# A minibinder for a Butyricicoccus DNA-packaging protein

The target is a DNA-packaging protein from Butyricicoccus: MICALADVKAYMQVTDDGDDALITTLIEAAEGYLADAGIHPGEPVDARYALAVSALTLHWYDNRQAVDTNLTDLPLGLRQVINQLKAKGVRGSEA

The starting binder is: SNNLSPESRRAIEEIAREVREKFGEELLEYLGLLFAIHREMGKSDESIVGAMRTFLRWAKAAAN

Computed backbone of the complex, before any changes:
Amino acid sequence: MICALADVKAYMQVTDDGDDALITTLIEAAEGYLADAGIHPGEPVDARYALAVSALTLHWYDNRQAVDTNLTDLPLGLRQVINQLKAKGVRGSEA
Amino acid sequence: SNNLSPESRRAIEEIAREVREKFGEELLEYLGLLFAIHREMGKSDESIVGAMRTFLRWAKAAAN
Repeated sequence: MICALADVKAYMQVTDDGDDALITTLIEAAEGYLADAGIHPGEPVDARYALAVSALTLHWYDNRQAVDTNLTDLPLGLRQVINQLKAKGVRGSEA
Repeated sequence: SNNLSPESRRAIEEIAREVREKFGEELLEYLGLLFAIHREMGKSDESIVGAMRTFLRWAKAAAN
């Protein structure tokens, strides 16, 4: 897990620890989703990558009770972040 | 007819100015996308400002 739980929770405005296991799972899923799309964190971790992970995690967290119906409806702004990061990652990861 | 409070609007403007000055126009664009994401999710003004402050902290950490 590249993005720290505490940092993602700060973005999400979640202050208790009751959902830490769930949020950790969602962070790992978000990182895997981005990796499958050719998007990588950079060194040091890029703020735009951290944004993409955290916004994906928040989206899935907010929709956790309707998981079977929501997988394809990303916010338009989030789709644009991912698309812009894909363009950068395609150059760096194509080999 | 946005319903952003005057205080939240001022905070957003301050954060945007700092991102532009310290990190440039490209990163400012991503801050704008963050704003749009939270508006689309129906998040409160306070939540938007909090997320924007977190993004600024990440940008500073990556630069230092």

All structures and outcomes here are computational predictions, untested by experiment.

## Helix 2 and its neighbors on helix 3

Computationally, the variant carrying E29I+Y30L binds far less well than the starting design, which remains the template, the best design so far and the basis for the next variant. On binder helix 2, Tyr30 lies against the target's Arg48, Leu51, Val81, Gln84 and Leu85 and hydrogen-bonds to Gln84, which the binder's Glu29 only grazes. The variant has no reliable placement. Leucine lacks both ring and hydroxyl, making Y30L the likelier cause, though the substitutions are not tested separately.

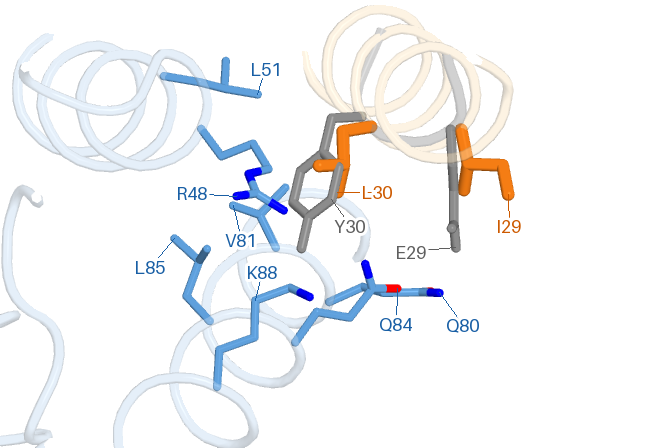
Y30L+E29I laid onto the template's pose, with old side chains gray, new ones orange, and target residues, including Arg48, Leu51 and Gln84, blue. Each close-up shows one of several predicted models, with close polar atoms joined by dashes; the text follows the consensus of the predictions, so the two can differ.

Introduce E29H+L33A+I37V and the result is a steep decline in predicted binding. In the template, Leu33 meets the target's Gln80 and Val81, while Ile37, one helical turn along, meets the target's Ala55, Gly77 and Leu78. Shortening both side chains plausibly loosens this largely nonpolar seam, and no dependable complex emerges.

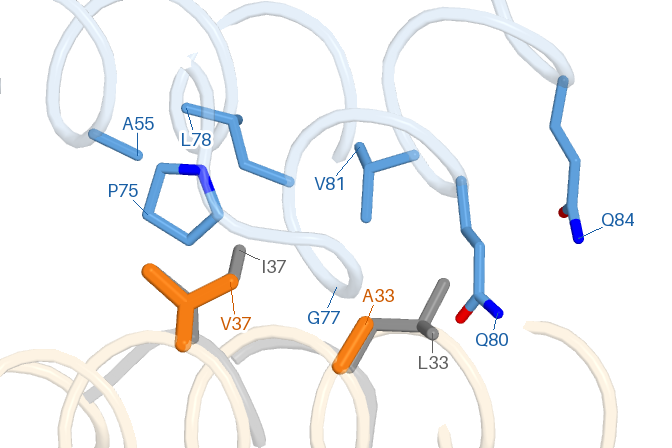
I37V and L33A beside target Ala55, Gly77, Leu78, Gln80 and Val81.

If L33E+A51I+F55A goes ahead, the template is expected to remain much the better binder. Glutamate brings a charge to where Leu33 meets target Val81. On binder helix 3, isoleucine adds bulk where Ala51 rests against target Tyr11, and Phe55 loses the ring that covers target Ala47 and Leu51. Any of these could explain why the variant's position is uncertain.

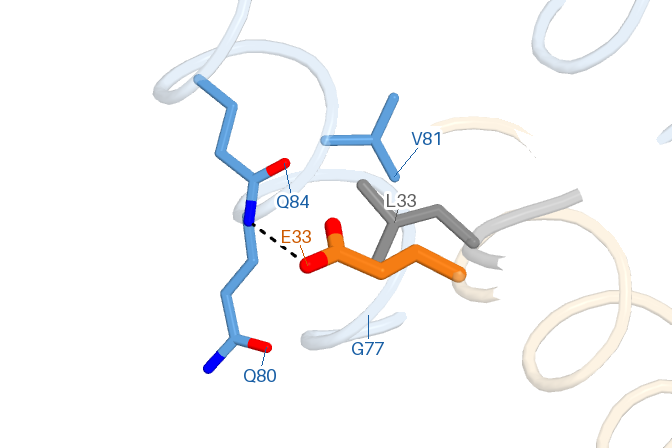
L33E beside target Gly77, Gln80, Val81 and Gln84.

The E26L+R57N variant compares very unfavorably with the template in modelled binding. The binder's Glu26, on helix 2, forms salt bridges with target Arg48 and Lys88, whereas its Arg57, on helix 3, scarcely reaches target Ala10. The new contacts cannot be trusted, but leucine cannot pair with a positive charge, so the lost bridges are the main suspect.

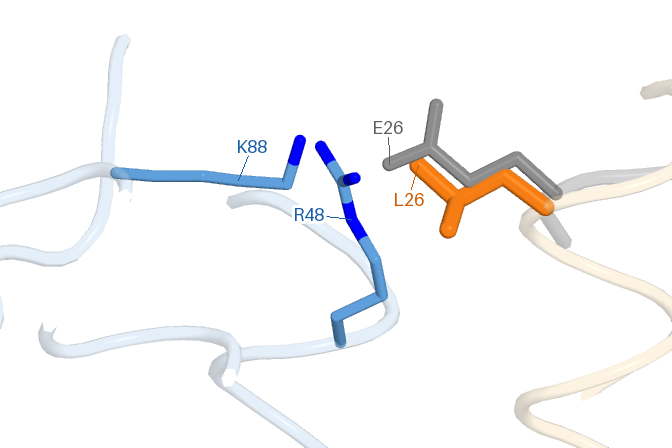
E26L laid onto the template's pose, with target Arg48 and Lys88.

With L34E+H38N comes a decline in predicted binding. Glu34 keeps the contacts that Leu34 makes from the middle of helix 2 to target Tyr11 and Leu51, and Asn38 hydrogen-bonds to that tyrosine where His38 leans against it. The new bond may not repay the cost of drawing a carboxylate out of water and onto a hydrophobic surface.

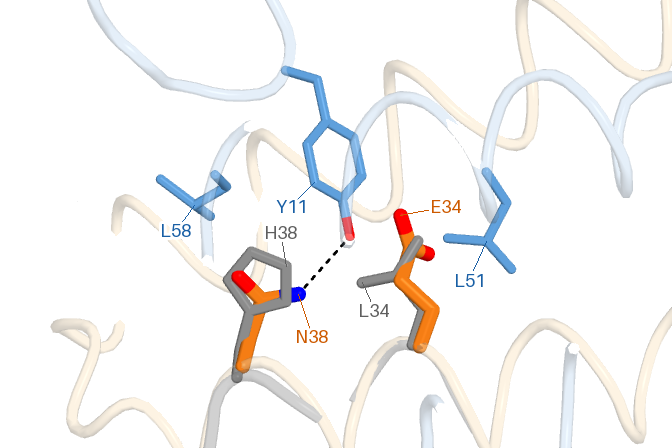
L34E+H38N beside target Tyr11, Leu51 and Leu58.

Should Y30W+F55M be made, the template is predicted to bind far better than the variant, which finds no convincing fit. The binder's Tyr30 and Phe55 converge on target Leu51 from different helices. Tryptophan is bulkier than tyrosine and lacks its hydroxyl, while methionine replaces a rigid ring with a flexible chain. Hydrophobic character alone seems insufficient for this pair.

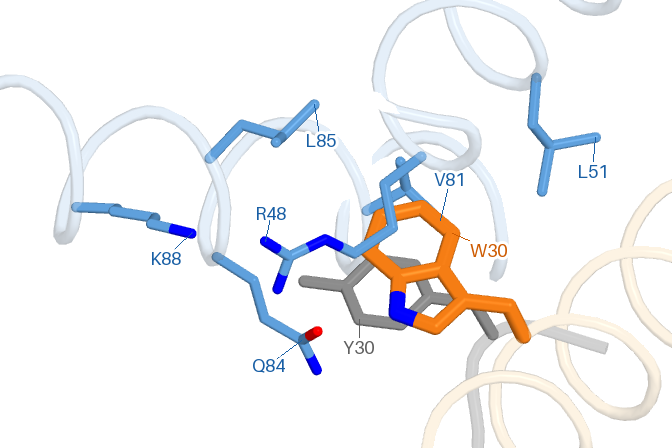
Y30W among target Arg48, Leu51, Val81, Gln84 and Leu85.

In the calculations, the binder carrying L27V+Y30Q binds much less favorably than the template. Both Leu27 and Tyr30 of the template lie along target Arg48. Valine has less reach, and glutamine can hydrogen-bond but offers no aromatic face. The bound arrangement is unresolved, though the result suggests a need for broad packing here.

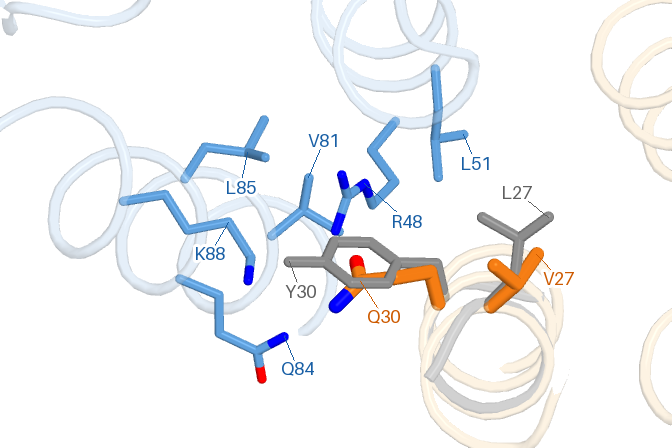
Y30Q+L27V laid onto the template's pose, near target Arg48, Leu51, Val81 and Gln84.

Introducing L33Y+A62L lowers predicted binding. Tyr33 retains the leucine's contacts with target Gln80 and Val81 and adds packing and a hydrogen bond to Gln84. Near the end of helix 3, Ala62 only brushes target Pro44 and Val45, whereas Leu62 settles against target Val45, Asp46 and Ala47. The binder's Trp58, however, loses touch with Ala47, so the added bulk may disturb an existing fit.

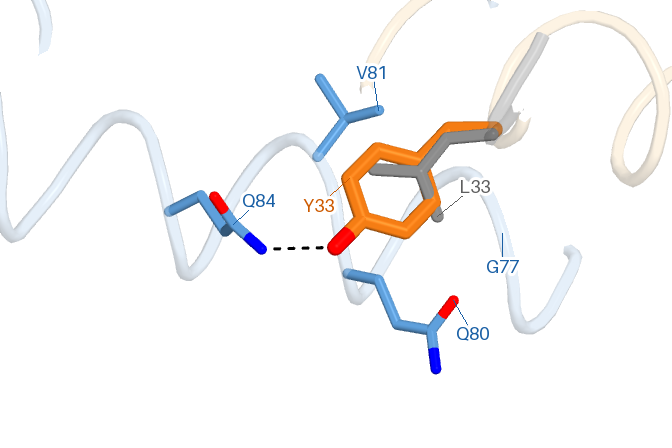
L33Y beside target Gln80, Val81 and Gln84.

## The end of helix 2 and the following loop

If E40D+K43M+R57E is adopted, computed binding falls far short of the template's, with no well-defined complex. The template's Glu40 touches target Pro75 and hydrogen-bonds to the backbone of Leu76; its loop residue Lys43 lies over target Leu58 and forms a salt bridge with Asp62. Aspartate may be too short for the backbone bond, and methionine cannot make the bridge. The charge reversal at binder position 57 may also contribute.

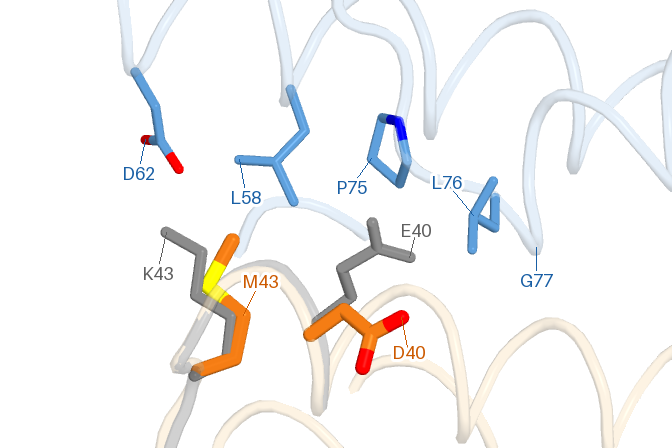
E40D and K43M laid onto the template's pose, with target Leu58, Asp62, Pro75 and Leu76.

The H38I+K43R variant is computed to bind far more poorly than the template. Branched isoleucine replaces the flat histidine ring against target Tyr11, while arginine keeps the positive charge facing target Asp62 but changes its size and geometry. Shape may matter at either site; without a credible placement, the contacts cannot say which.

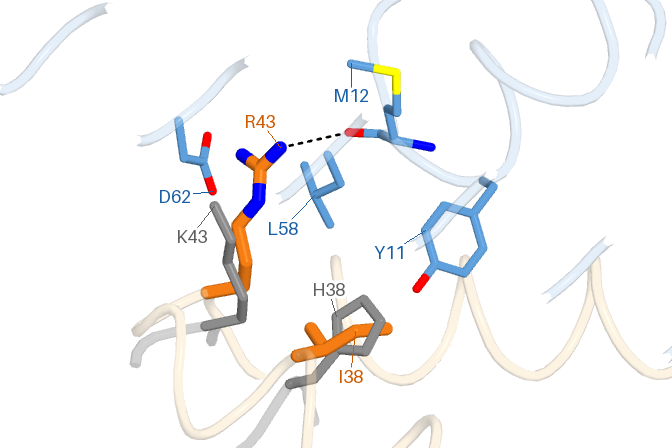
K43R+H38I beside target Tyr11, Met12, Leu58 and Asp62.

## The aromatic contacts of helix 3 and the flanks of helix 2

Introduce K22E+W58F and predicted binding improves, making this variant the template. Phe58 meets the same target residues as Trp58: Asp7, Tyr11, Ala47 and Ala50. Position 22, on binder helix 1, has no lasting contact as either lysine or glutamate. The smaller ring may fit more comfortably, or the charge reversal may act indirectly, but the unchanged contacts do not explain the gain.

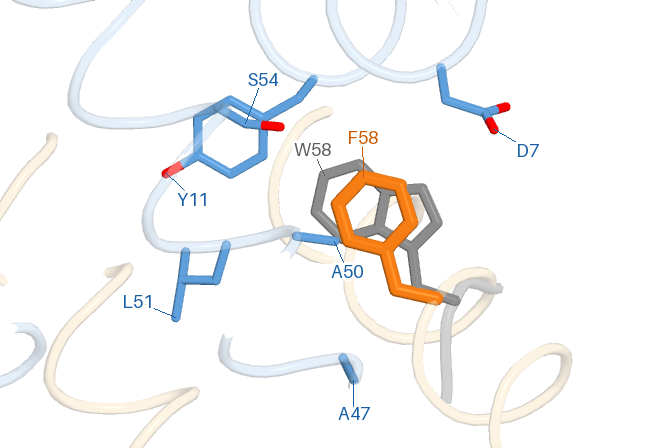
W58F among target Asp7, Tyr11, Ala47 and Ala50.

If L27E+L33A+A61E is added, the new template stays far ahead in predicted binding. The variant, whose docking is uncertain, gives up the leucines that meet target Arg48, Gln80 and Val81, and gains a charge where Ala61 skims target Pro44. L33A again accompanies a large loss, suggesting that a methyl group is too small there, although it never appears alone.

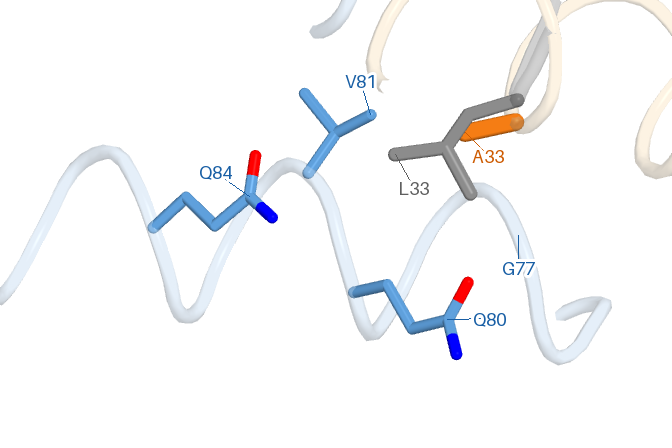
L33A opposite target Gly77, Gln80, Val81 and Gln84.

Computationally, the binder carrying A36Q+S47A+N64Q binds more favorably than the template, and all three substitutions are carried forward. On helix 2, Ala36 has no stable partner, but the longer Gln36 reaches target Gly77, whose lack of a side chain allows close approach. Binder position 47 grazes target Gln13 before and after, and terminal position 64 stays free of steady contact. The glutamine's reach is the most visible explanation, though not an isolated one.

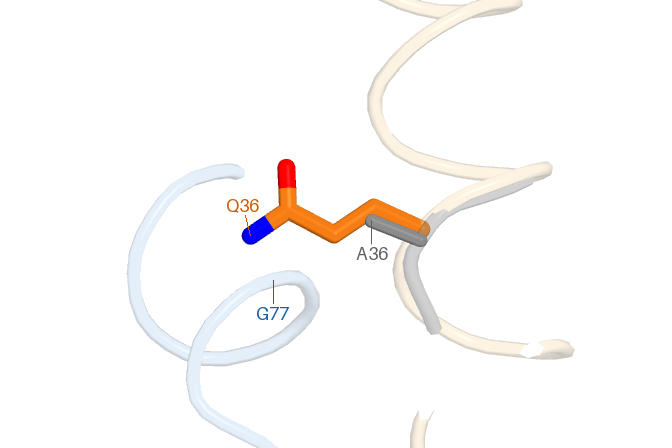
A36Q next to target Gly77.

Bringing in E26L+A59L produces a large drop in expected binding and leaves the binding mode undefined. Once more the binder loses the glutamate that bridges target Arg48 and Lys88. Leucine may also crowd the spot where Ala59 just reaches target Ala47, but similar outcomes with different companion substitutions strengthen the case for Glu26.

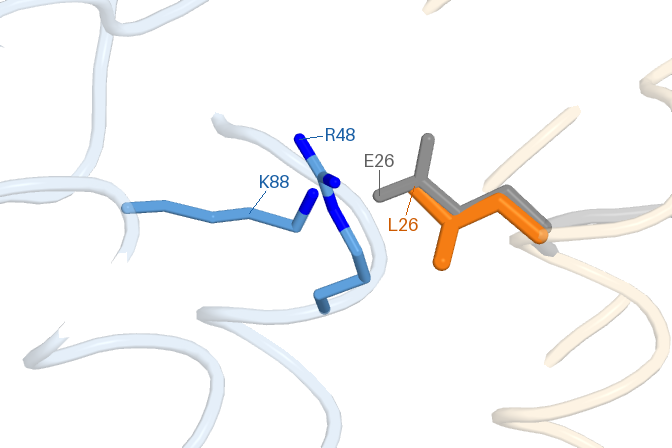
E26L superposed on the template's pose, beside target Arg48 and Lys88.

Should L27K+E46D+F55L go ahead, the template is predicted to remain the stronger binder by a wide margin. Lysine in place of Leu27 could repel target Arg48, and leucine may cover target Ala47 and Leu51 less fully than Phe55 does. The binder's Glu46 has only a glancing contact with target Gln13 and seems less important. The variant cannot be placed well enough to distinguish these effects.

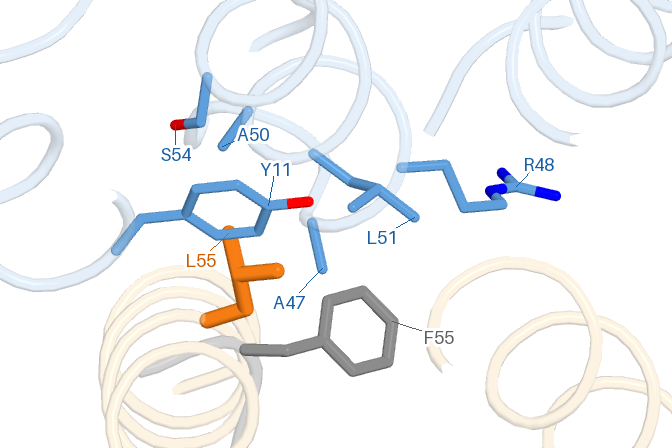
F55L laid onto the template's pose, near target Tyr11, Ala47 and Leu51.

## Around target Tyr11 and Leu58

The L34S+A51G variant compares favorably with the template in modelled binding and takes its place. Leu34 rests against target Tyr11 and Leu51; Ser34 instead hydrogen-bonds to Tyr11. Gly51 has only a faint contact with that ring, where Ala51 sits against it, and the binder's Phe58 now reaches target Leu51. Together the smaller residues may let the helices settle more closely. Unlike the earlier glutamate at position 34, serine supplies a polar group without a charge.

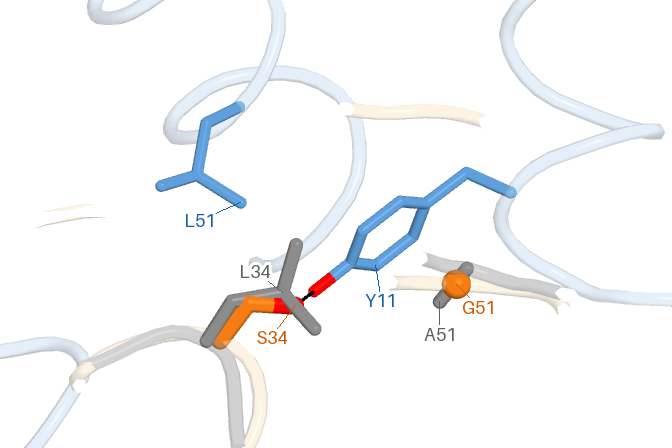
L34S+A51G beside target Tyr11 and Leu51.

Introduce L27D+E29S+M41R and predicted binding declines. Asp27 trades the leucine's packing for a salt bridge to target Arg48, and Ser29 drops a marginal contact with target Gln84. Met41, late in helix 2, nestles against target Leu58, His59 and Pro75; Arg41 instead hydrogen-bonds to target His59 and Asn63 and forms a salt bridge with Asp62.

Elsewhere, the binder's His38 gains contact with target Leu58 and a bond to the Tyr11 backbone, and its Arg57 pairs with target Asp7. However, its Gln36 leaves target Gly77, and its Glu40 loses both packing and a backbone bond to target Leu76. The new polar pairs, which compete with water, apparently fail to offset these losses.

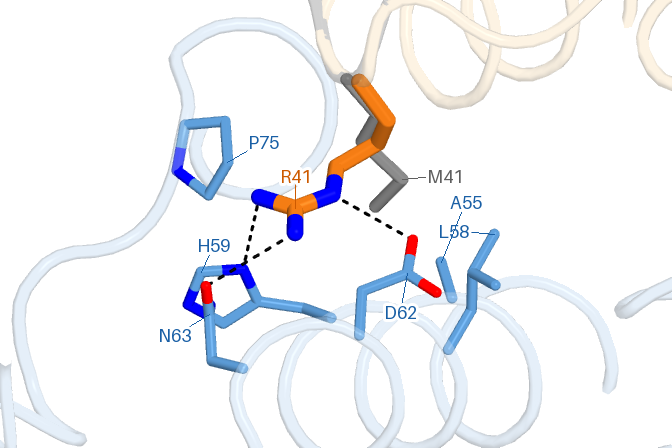
M41R among target Leu58, His59, Asp62, Asn63 and Pro75.

## The whole interface

The best design carries K22E+L34S+A36Q+S47A+A51G+W58F+N64Q. Its interface is modelled with confidence, and it is predicted to bind far better than the starting design.

Its sequence is: SNNLSPESRRAIEEIAREVREEFGEELLEYLGLSFQIHREMGKSDEAIVGGMRTFLRFAKAAAQ

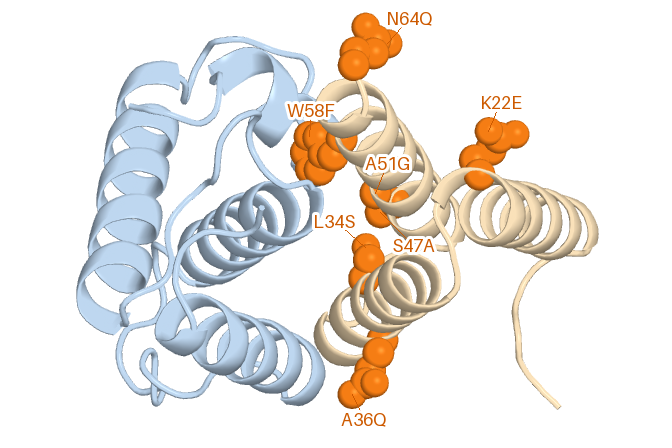
The final complex, with the target pale blue, the binder pale orange, and side chains that differ from the start as orange spheres.

Because every variant combines substitutions, preferences at single positions are inferences. The predictions favor a binder with a hydrophobic ridge on helix 2: Leu27 along target Arg48, Tyr30 with its ring on target Leu51 and Val81 and a hydrogen bond to Gln84, and sizable nonpolar side chains at 33, 37 and 41. Charged binder residues flank this ridge, with Glu26 facing target Arg48 and Lys88, Glu40 reaching the target backbone at Leu76 and Gly77, and Lys43 pairing with target Asp62.

Around target Tyr11 and Leu51, the favored binder keeps His38 and Thr54, has phenylalanines at 55 and 58, and combines a small, neutral hydrogen-bonding residue at 34 with glycine at 51. Glutamine at 36 extends the interface toward target Gly77. The predictions argue against trimming or charging the ridge, replacing the binder's Tyr30 or Phe55, removing its flanking salt bridges, and adding new contacts at the expense of established packing.